# Side-chain changes in a minibinder against Halomicrobium peroxiredoxin

The target, a peroxiredoxin from Halomicrobium: MNKRRVGRNESIAFTLPDASVGGEECRSETLAREHERVLVVLLRSHYCPLSREIVQSLRDEYGAFASRSTAVVAVLPDTVERGAVWQRRYELPFSVLADPGESSDDDETASGSPSFGTFEPYARYLQSLPGGALFRTDGDELRLIETVGSDGRQSFPEVEALLSEIESHDRSETRQRAGPRADTYGHH

The starting design, a 63-residue minibinder: MKKEIFKEYLKKLLKELKKRGISKKKQKHAAEGLFQLYQKAVKKNFTEEELKKYFKKMIELIF

Predicted complex (target, then binder):
């Protein structure tokens, strides 16, 4: 008897403050309506050097994600004000969402992992932070395709590897879009 | 020697975070992130001078 893993094919819904627009809320439903895929990147903390390098790499290649109808969203387990520092300092073309956990300041005796709010289940599922989750859109929902950095590899993949993975999904969607020939104009 | 360079810059990073009153939990997050950068740089065959420059840049960007 096989048990389905938590998170596989699961949808996520969120409403979180977006530092790129002064803390106005970003809704997962809006992302789902505007994009074919969403890459969510969970950052370790405001002071994590690798997390800062990752957002800069994503910034430098953002055009490639956008040309494949893929939104990039970073999630920082910290305040909107801290996220705004990231947005301005690195001139990020994508949202930084604030998602602090309720125990983030006083949890000195816990595992030491960052505490998220809405994304806490994904942070626990990932074996290493920073890490990510790639979603496809399905109506107003975001459905998990796969996670990155969660399978014991210990490192966040290079942007080129992320783009290659997204391209494999584009090829599948292109074949589906090129279904039955229905639009032959037929004159002359 | 590259490990000693990492330890040197880790001490610098933690000293500055302590000076700014940053919690031990967040100090640990920063340390883990710097170690991940170290592992990445070693896999990419950074020289010792490249590693020093890399760590200096990354730490300055935090503050």
């Amino acid at each position: 008897m096989n048990k389905r893993r938590v998170g596989r094919n699961e949808s996520i819904a969120f409403t979180l403050p977006d530092a790129s627009v002064g803390g106005e809320e970003c809704r997962s439903e809006t992302l789902a309506r505007e994009h074919e895929r969403v890459l969510v990147v969970l950052l370790r903390s405001h002071y994590c050097p690798l997390s800062r390098e990752i957002v800069q790499s994503l910034r430098d290649e953002y055009g490639a994600f956008a040309s494949r109808s893929t939104a990039v969203v970073a999630v920082l387990p910290d305040t909107v004000e801290r996220g705004a520092v990231w947005q301005r300092r690195y001139e990020l073309p994508f949202s930084v969402l604030a998602d602090p956990g309720e125990s983030s300041d006083d949890d000195e005796t816990a595992s030491g992992s960052p505490s998220f709010g809405t994304f806490e289940p994904y942070a626990r599922y990932l074996q290493s932070l920073p890490g990510g989750a790639l979603f496809r859109t399905d109506g107003d929902e975001l459905r998990l395709i796969e996670t990155v950095g969660s399978d014991g590899r210990q490192s966040f993949p290079e942007v080129e590897a992320l783009l290659s993975e997204i391209e494999s999904h584009d090829r599948s969607e292109t074949r589906q879009r090129a279904g039955p020939r229905a639009d032959t104009y037929g004159h002359h | 020697m590259k490990k000693e360079i990492f330890k040197e810059y880790l001490k610098k990073l933690l000293k500055e975070l302590k000076k700014r009153g940053i919690s031990k939990k967040k100090q640990k997050h920063a340390a883990e992130g710097l170690f991940q950068l170290y592992q990445k740089a070693v896999k990419k065959n950074f020289t010792e001078e490249e590693l020093k420059k890399y760590f200096k840049k990354m730490i300055e960007l935090i503050f």

The site centered on target Y47, P49 and L50, an aromatic and aliphatic patch bordered by charged residues such as R44, E53, R89 and E158. The binder laid its second helix across this patch, with further contacts from helix 1, the following loop and helix 3.

All structures and binding effects described here were computed, and none was measured in a laboratory. Each candidate was built from, and compared with, the best design so far.

## L17W+E32W

L17W+E32W scored far below the starting design. Tryptophan at 17, in helix 1, still packed on target Y47. At 32, in helix 2, it touched target R44 without glutamate's salt bridge, and binder Q36 lost its hydrogen bond to that arginine. Either bulky ring could have been responsible.

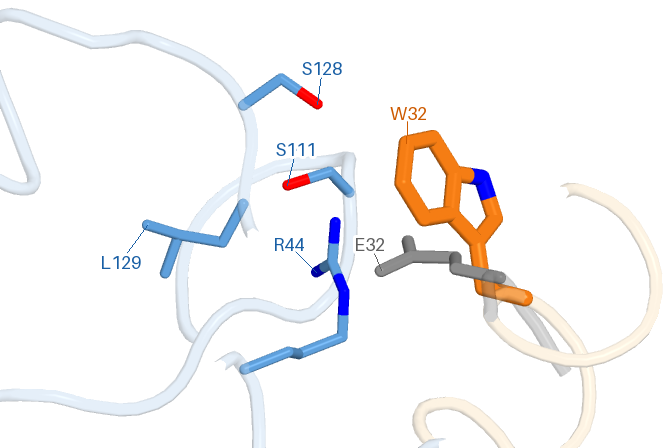
E32W near target R44, S128 and L129, with the old side chain gray, the new one orange and target residues blue. These views use one predicted model apiece and draw its polar contacts as dashes; a bond that most other predictions lack is treated as absent in the text.

## K28F

K28F left predicted affinity about the same and was not kept. In helix 2, lysine had only grazed target S111 and G112, whereas phenylalanine packed on G112. A glycine probably offers a ring little surface to bury.

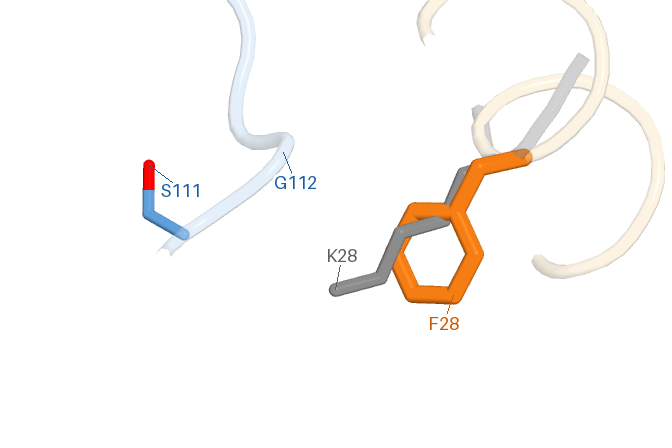
K28F beside target S111 and G112.

## I62V

I62V was predicted to boost binding and became the best design so far. Near the end of helix 3, valine packed on target Y47 and P49 just as isoleucine had. Being one carbon smaller, it may have fitted more comfortably, but the contacts did not explain the gain.

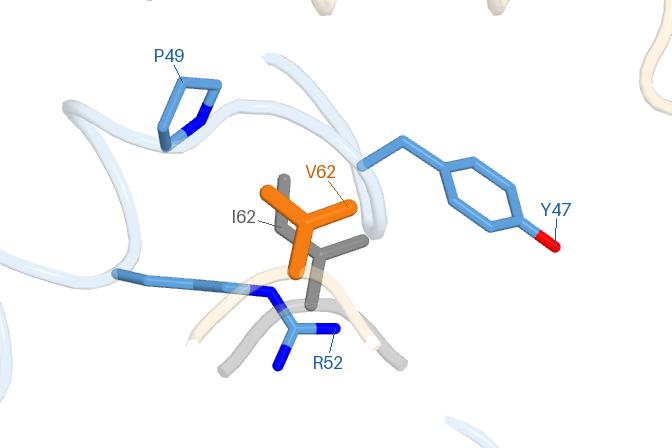
I62V with target Y47, P49 and R52.

## Q36E

Q36E was computed to be strongly unfavorable. This helix 2 glutamine had packed on target L50 and hydrogen-bonded to target R44 and the L129 backbone. Glutamate kept the packing and formed a salt bridge with R44, but lost the backbone bond. Unlike an amide, a carboxylate cannot donate a hydrogen bond, which may explain the cost.

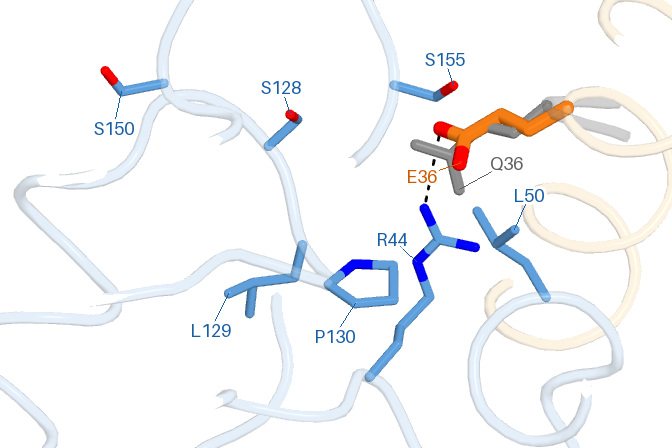
Q36E among target R44, L50 and L129.

## E32P

With E32P, predicted affinity was much lower. Proline touched target R44 without a salt bridge, and binder Q36 again lost its bond to R44. Lacking a backbone NH, proline may have distorted helix 2 in mid-course.

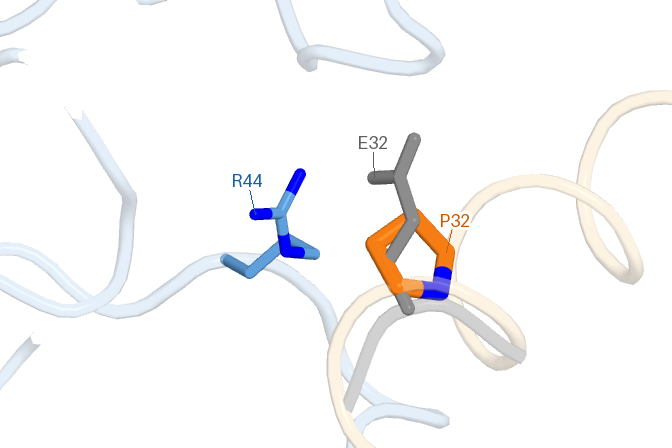
E32P next to target R44.

## E32R

E32R scored about level with the best design so far and was set aside. Arginine packed on target R44, replacing the salt bridge with neighboring positive charges. That tolerance suggested that proline's penalty came from the backbone rather than the missing charge pair.

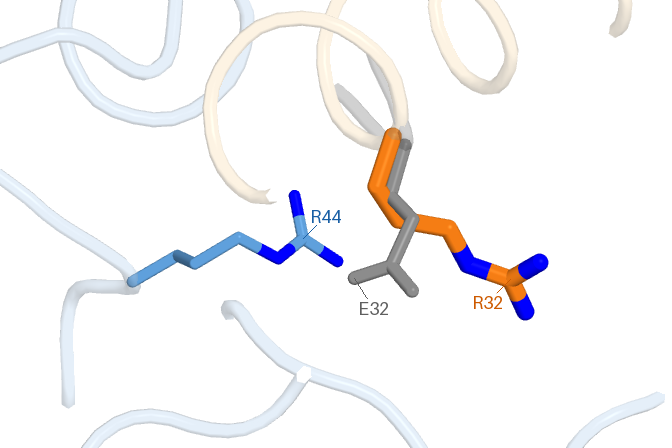
E32R next to target R44.

## K26Y+L61E

Predicted affinity was higher with K26Y+L61E, and both changes were carried forward alongside I62V. In helix 2, tyrosine retained lysine's packing on target Y47 and added S45, while binder H29 gained a hydrogen bond to S45.

In helix 3, leucine's backbone had hydrogen-bonded to target R52, R89 and Y90. Glutamate kept the backbone bonds to the arginines and bonded Y90 through its side chain. An acid plausibly suits this basic edge, but neither change was tested alone.

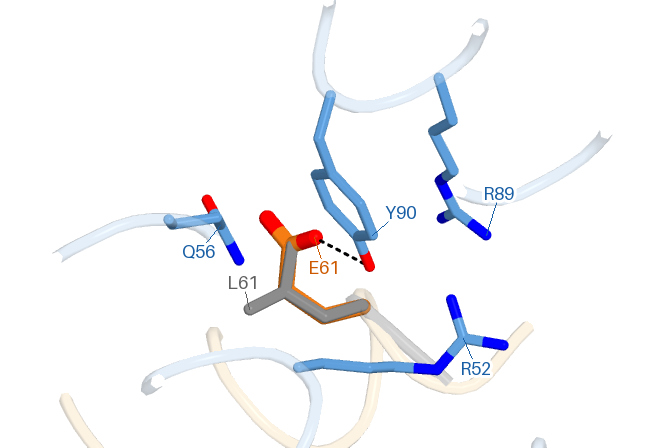
L61E with target R52, Q56, R89 and Y90.

## I22M+L37Q

I22M+L37Q was predicted to diminish binding sharply. No reliable pose emerged, so the new contacts were unknown. Previously, I22 in the binder's loop had rested on target Y47, and L37 in helix 2 on target P49 and L50. A polar amide may suit that greasy surface poorly, though the pair left the blame uncertain.

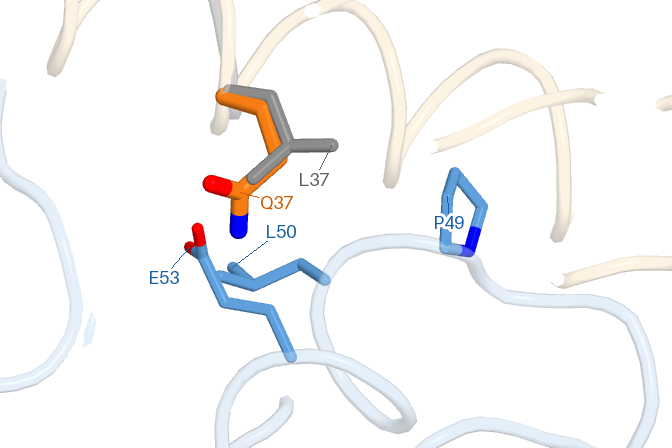
L37Q near target P49, L50 and E53, with the variant laid onto the earlier design's pose.

## L17M+K25R

L17M+K25R was computed to be roughly neutral and was not adopted. Methionine preserved leucine's packing on target Y47. In helix 2, arginine gave up lysine's hydrogen bond to the target S104 backbone and merely brushed the surrounding loop. Binder Y26 gained a bond to target D78 while binder E61 lost its bond to target Y90, so the effects may have offset each other.

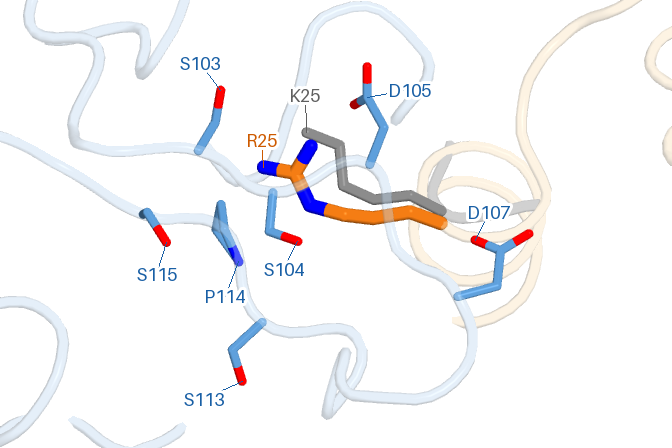
K25R near target S103, S104, S113 and P114.

## Y26F+A30V

Y26F+A30V scored far below the best design so far, and its pose was too uncertain to interpret. Binder Y26 had packed on target S45 and Y47, and A30, a turn along helix 2, on Y47. Phenylalanine removed only a hydroxyl, whereas valine added branching where space may be tight. Crowding was a plausible cause, though untested alone.

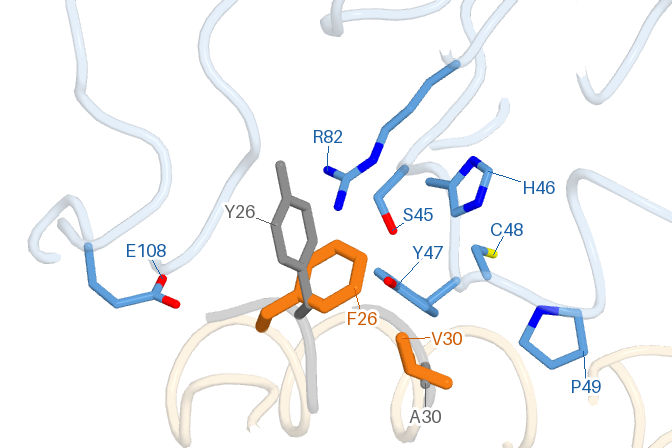
Y26F+A30V near target S45, Y47 and P49, with the variant laid onto the earlier design's pose.

## Y26M+Y54W

Predicted affinity hardly moved with Y26M+Y54W, so neither change was kept. Methionine held on to target Y47 but not S45. In helix 3, tryptophan still packed on target E53 but lost tyrosine's hydrogen bond to it, while binder M58 gained contact with target R52. Neither tyrosine appeared indispensable.

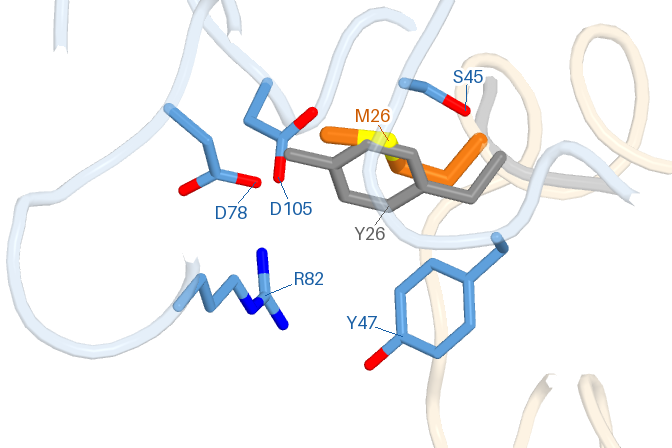
Y26M with target S45, Y47 and D78.

## H29F+E61D

H29F+E61D made no clear difference to predicted binding and was dropped. In helix 2, phenylalanine gave up histidine's hydrogen bonds to target S45 and the G112 backbone, but packed more widely along target G112 to P114. Aspartate at 61 kept its predecessor's bonds and added a hydrogen bond to target Q56 and a salt bridge with R89. Gains and losses may have balanced.

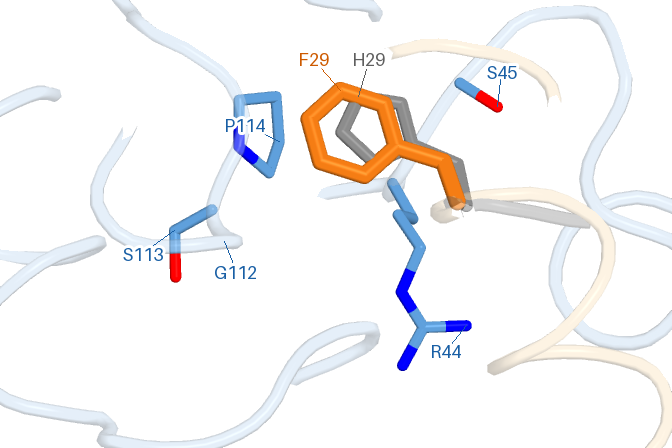
H29F among target R44, S45, G112, S113 and P114.

## A30M+K44N

A30M+K44N was computed to be highly unfavorable, and the binder could not be placed with confidence. Methionine enlarged the alanine facing target Y47, while asparagine removed the helix 2 charge that had paired with target E158. Crowding at 30 would fit the valine result, but the lost charge could also have mattered.

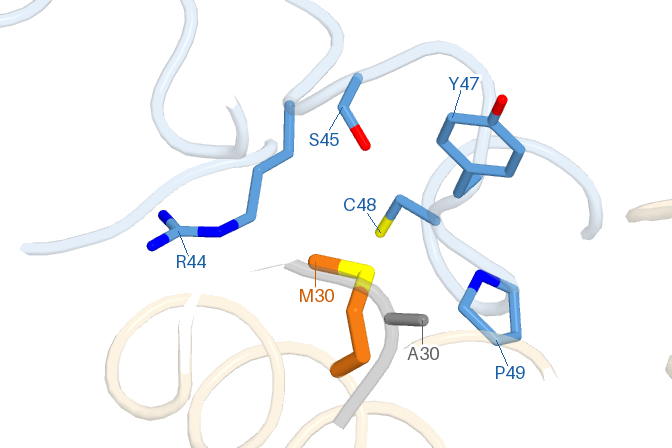
A30M near target S45, Y47, C48 and P49.

## K25R+E32D

K25R+E32D scored on a par with the best design so far, which stayed in place. Arginine bonded to the backbone of target S113 instead of S104. Aspartate, shorter than glutamate, scarcely reached target R44, again suggesting that this salt bridge contributed little.

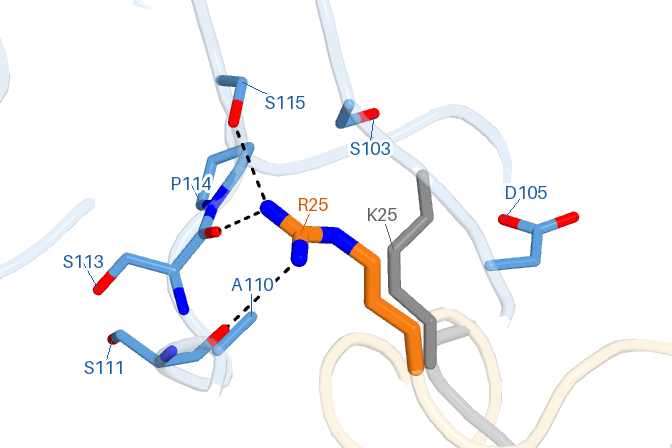
K25R near target S111, S113 and P114.

## I22M

For I22M alone, predicted affinity was lower. Methionine packed on target Y47 as isoleucine had, so the contacts offered no explanation, although a flexible chain may cost more to hold still. The loss was smaller than with I22M+L37Q, implying that L37Q had added damage of its own.

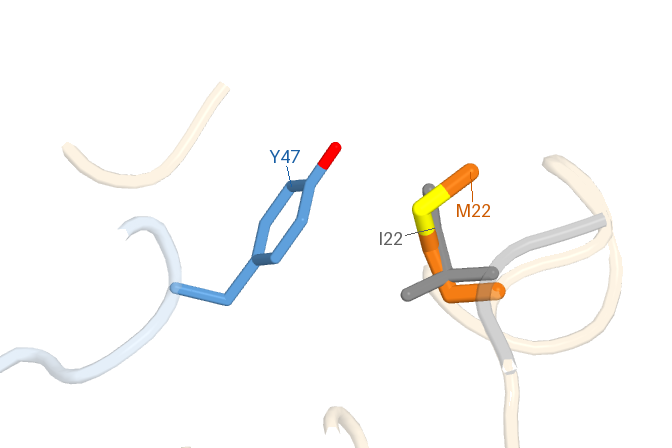
I22M against target Y47.

## Y26H+A30E

Y26H+A30E was predicted to diminish binding. The pose shifted, and both positions left target Y47. Histidine hydrogen-bonded to target S45 and packed on G112 and P114. Glutamate paired with target R44, bonded to S45 and touched C48, while binder H29 lost its hydrogen bonds to the target. The new polar contacts apparently could not make up for the original fit.

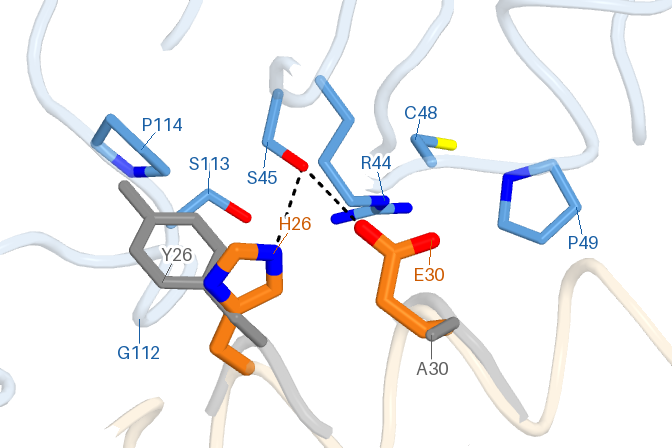
Y26H+A30E near target R44, S45, C48 and P114, with the old binder laid onto the new pose.

## K40R

K40R was computed to have little effect and was not retained. In helix 2, lysine had formed salt bridges with target E53 and E158. Arginine kept E158 and traded E53 for packing on target L50 and a hydrogen bond to the F156 backbone, apparently an even exchange.

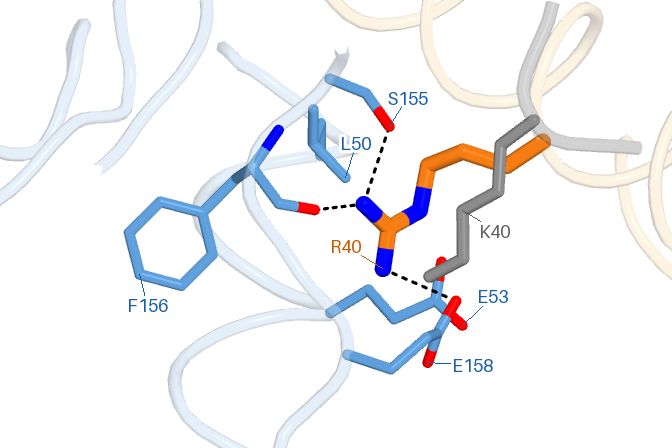
K40R with target L50, E53, F156 and E158.

## The final design

The best design overall carried K26Y+L61E+I62V. It scored far above the starting design, with a confidently predicted interface.

Its sequence: MKKEIFKEYLKKLLKELKKRGISKKYQKHAAEGLFQLYQKAVKKNFTEEELKKYFKKMIEEVF

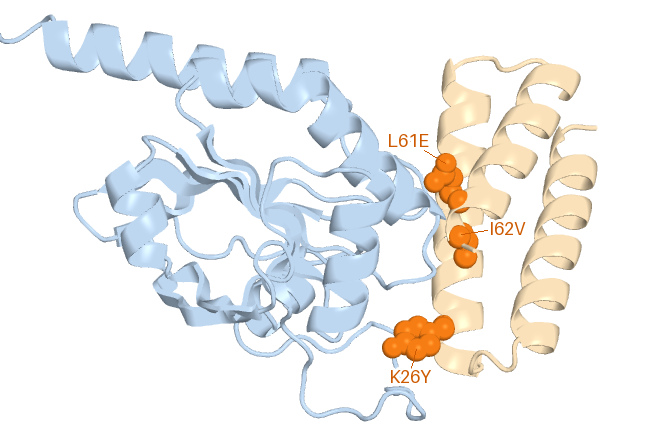
The final complex, with the target pale blue, the binder pale orange and the side chains that differ from the start as orange spheres.

## What this target wants from a binder

The predictions favored close nonpolar packing around target Y47, P49 and L50. On the binder, that meant isoleucine over methionine at 22, valine over isoleucine at 62, leucine or methionine at 17, and probably leucine at 37. Alanine looked safest at 30: every larger residue scored lower, though always alongside another change.

Among polar contacts, the predictions favored glutamine at binder position 36, bridging target R44 and the L129 backbone. Tyrosine at 26 and glutamate at 61 helped as a pair, with methionine and aspartate tolerated there in other combinations. Either lysine or arginine served at 40, facing target E158, and binder positions 25, 28, 29 and 54 allowed some variation.

The predictions argued against an acid at 36, proline at 32, paired tryptophans at 17 and 32, and probably bulk at 30 or a polar residue at 37. Salt bridges were a poor guide: the one from binder 32 was dispensable, and candidates that gained one at 30 or 36 had lower predicted affinity.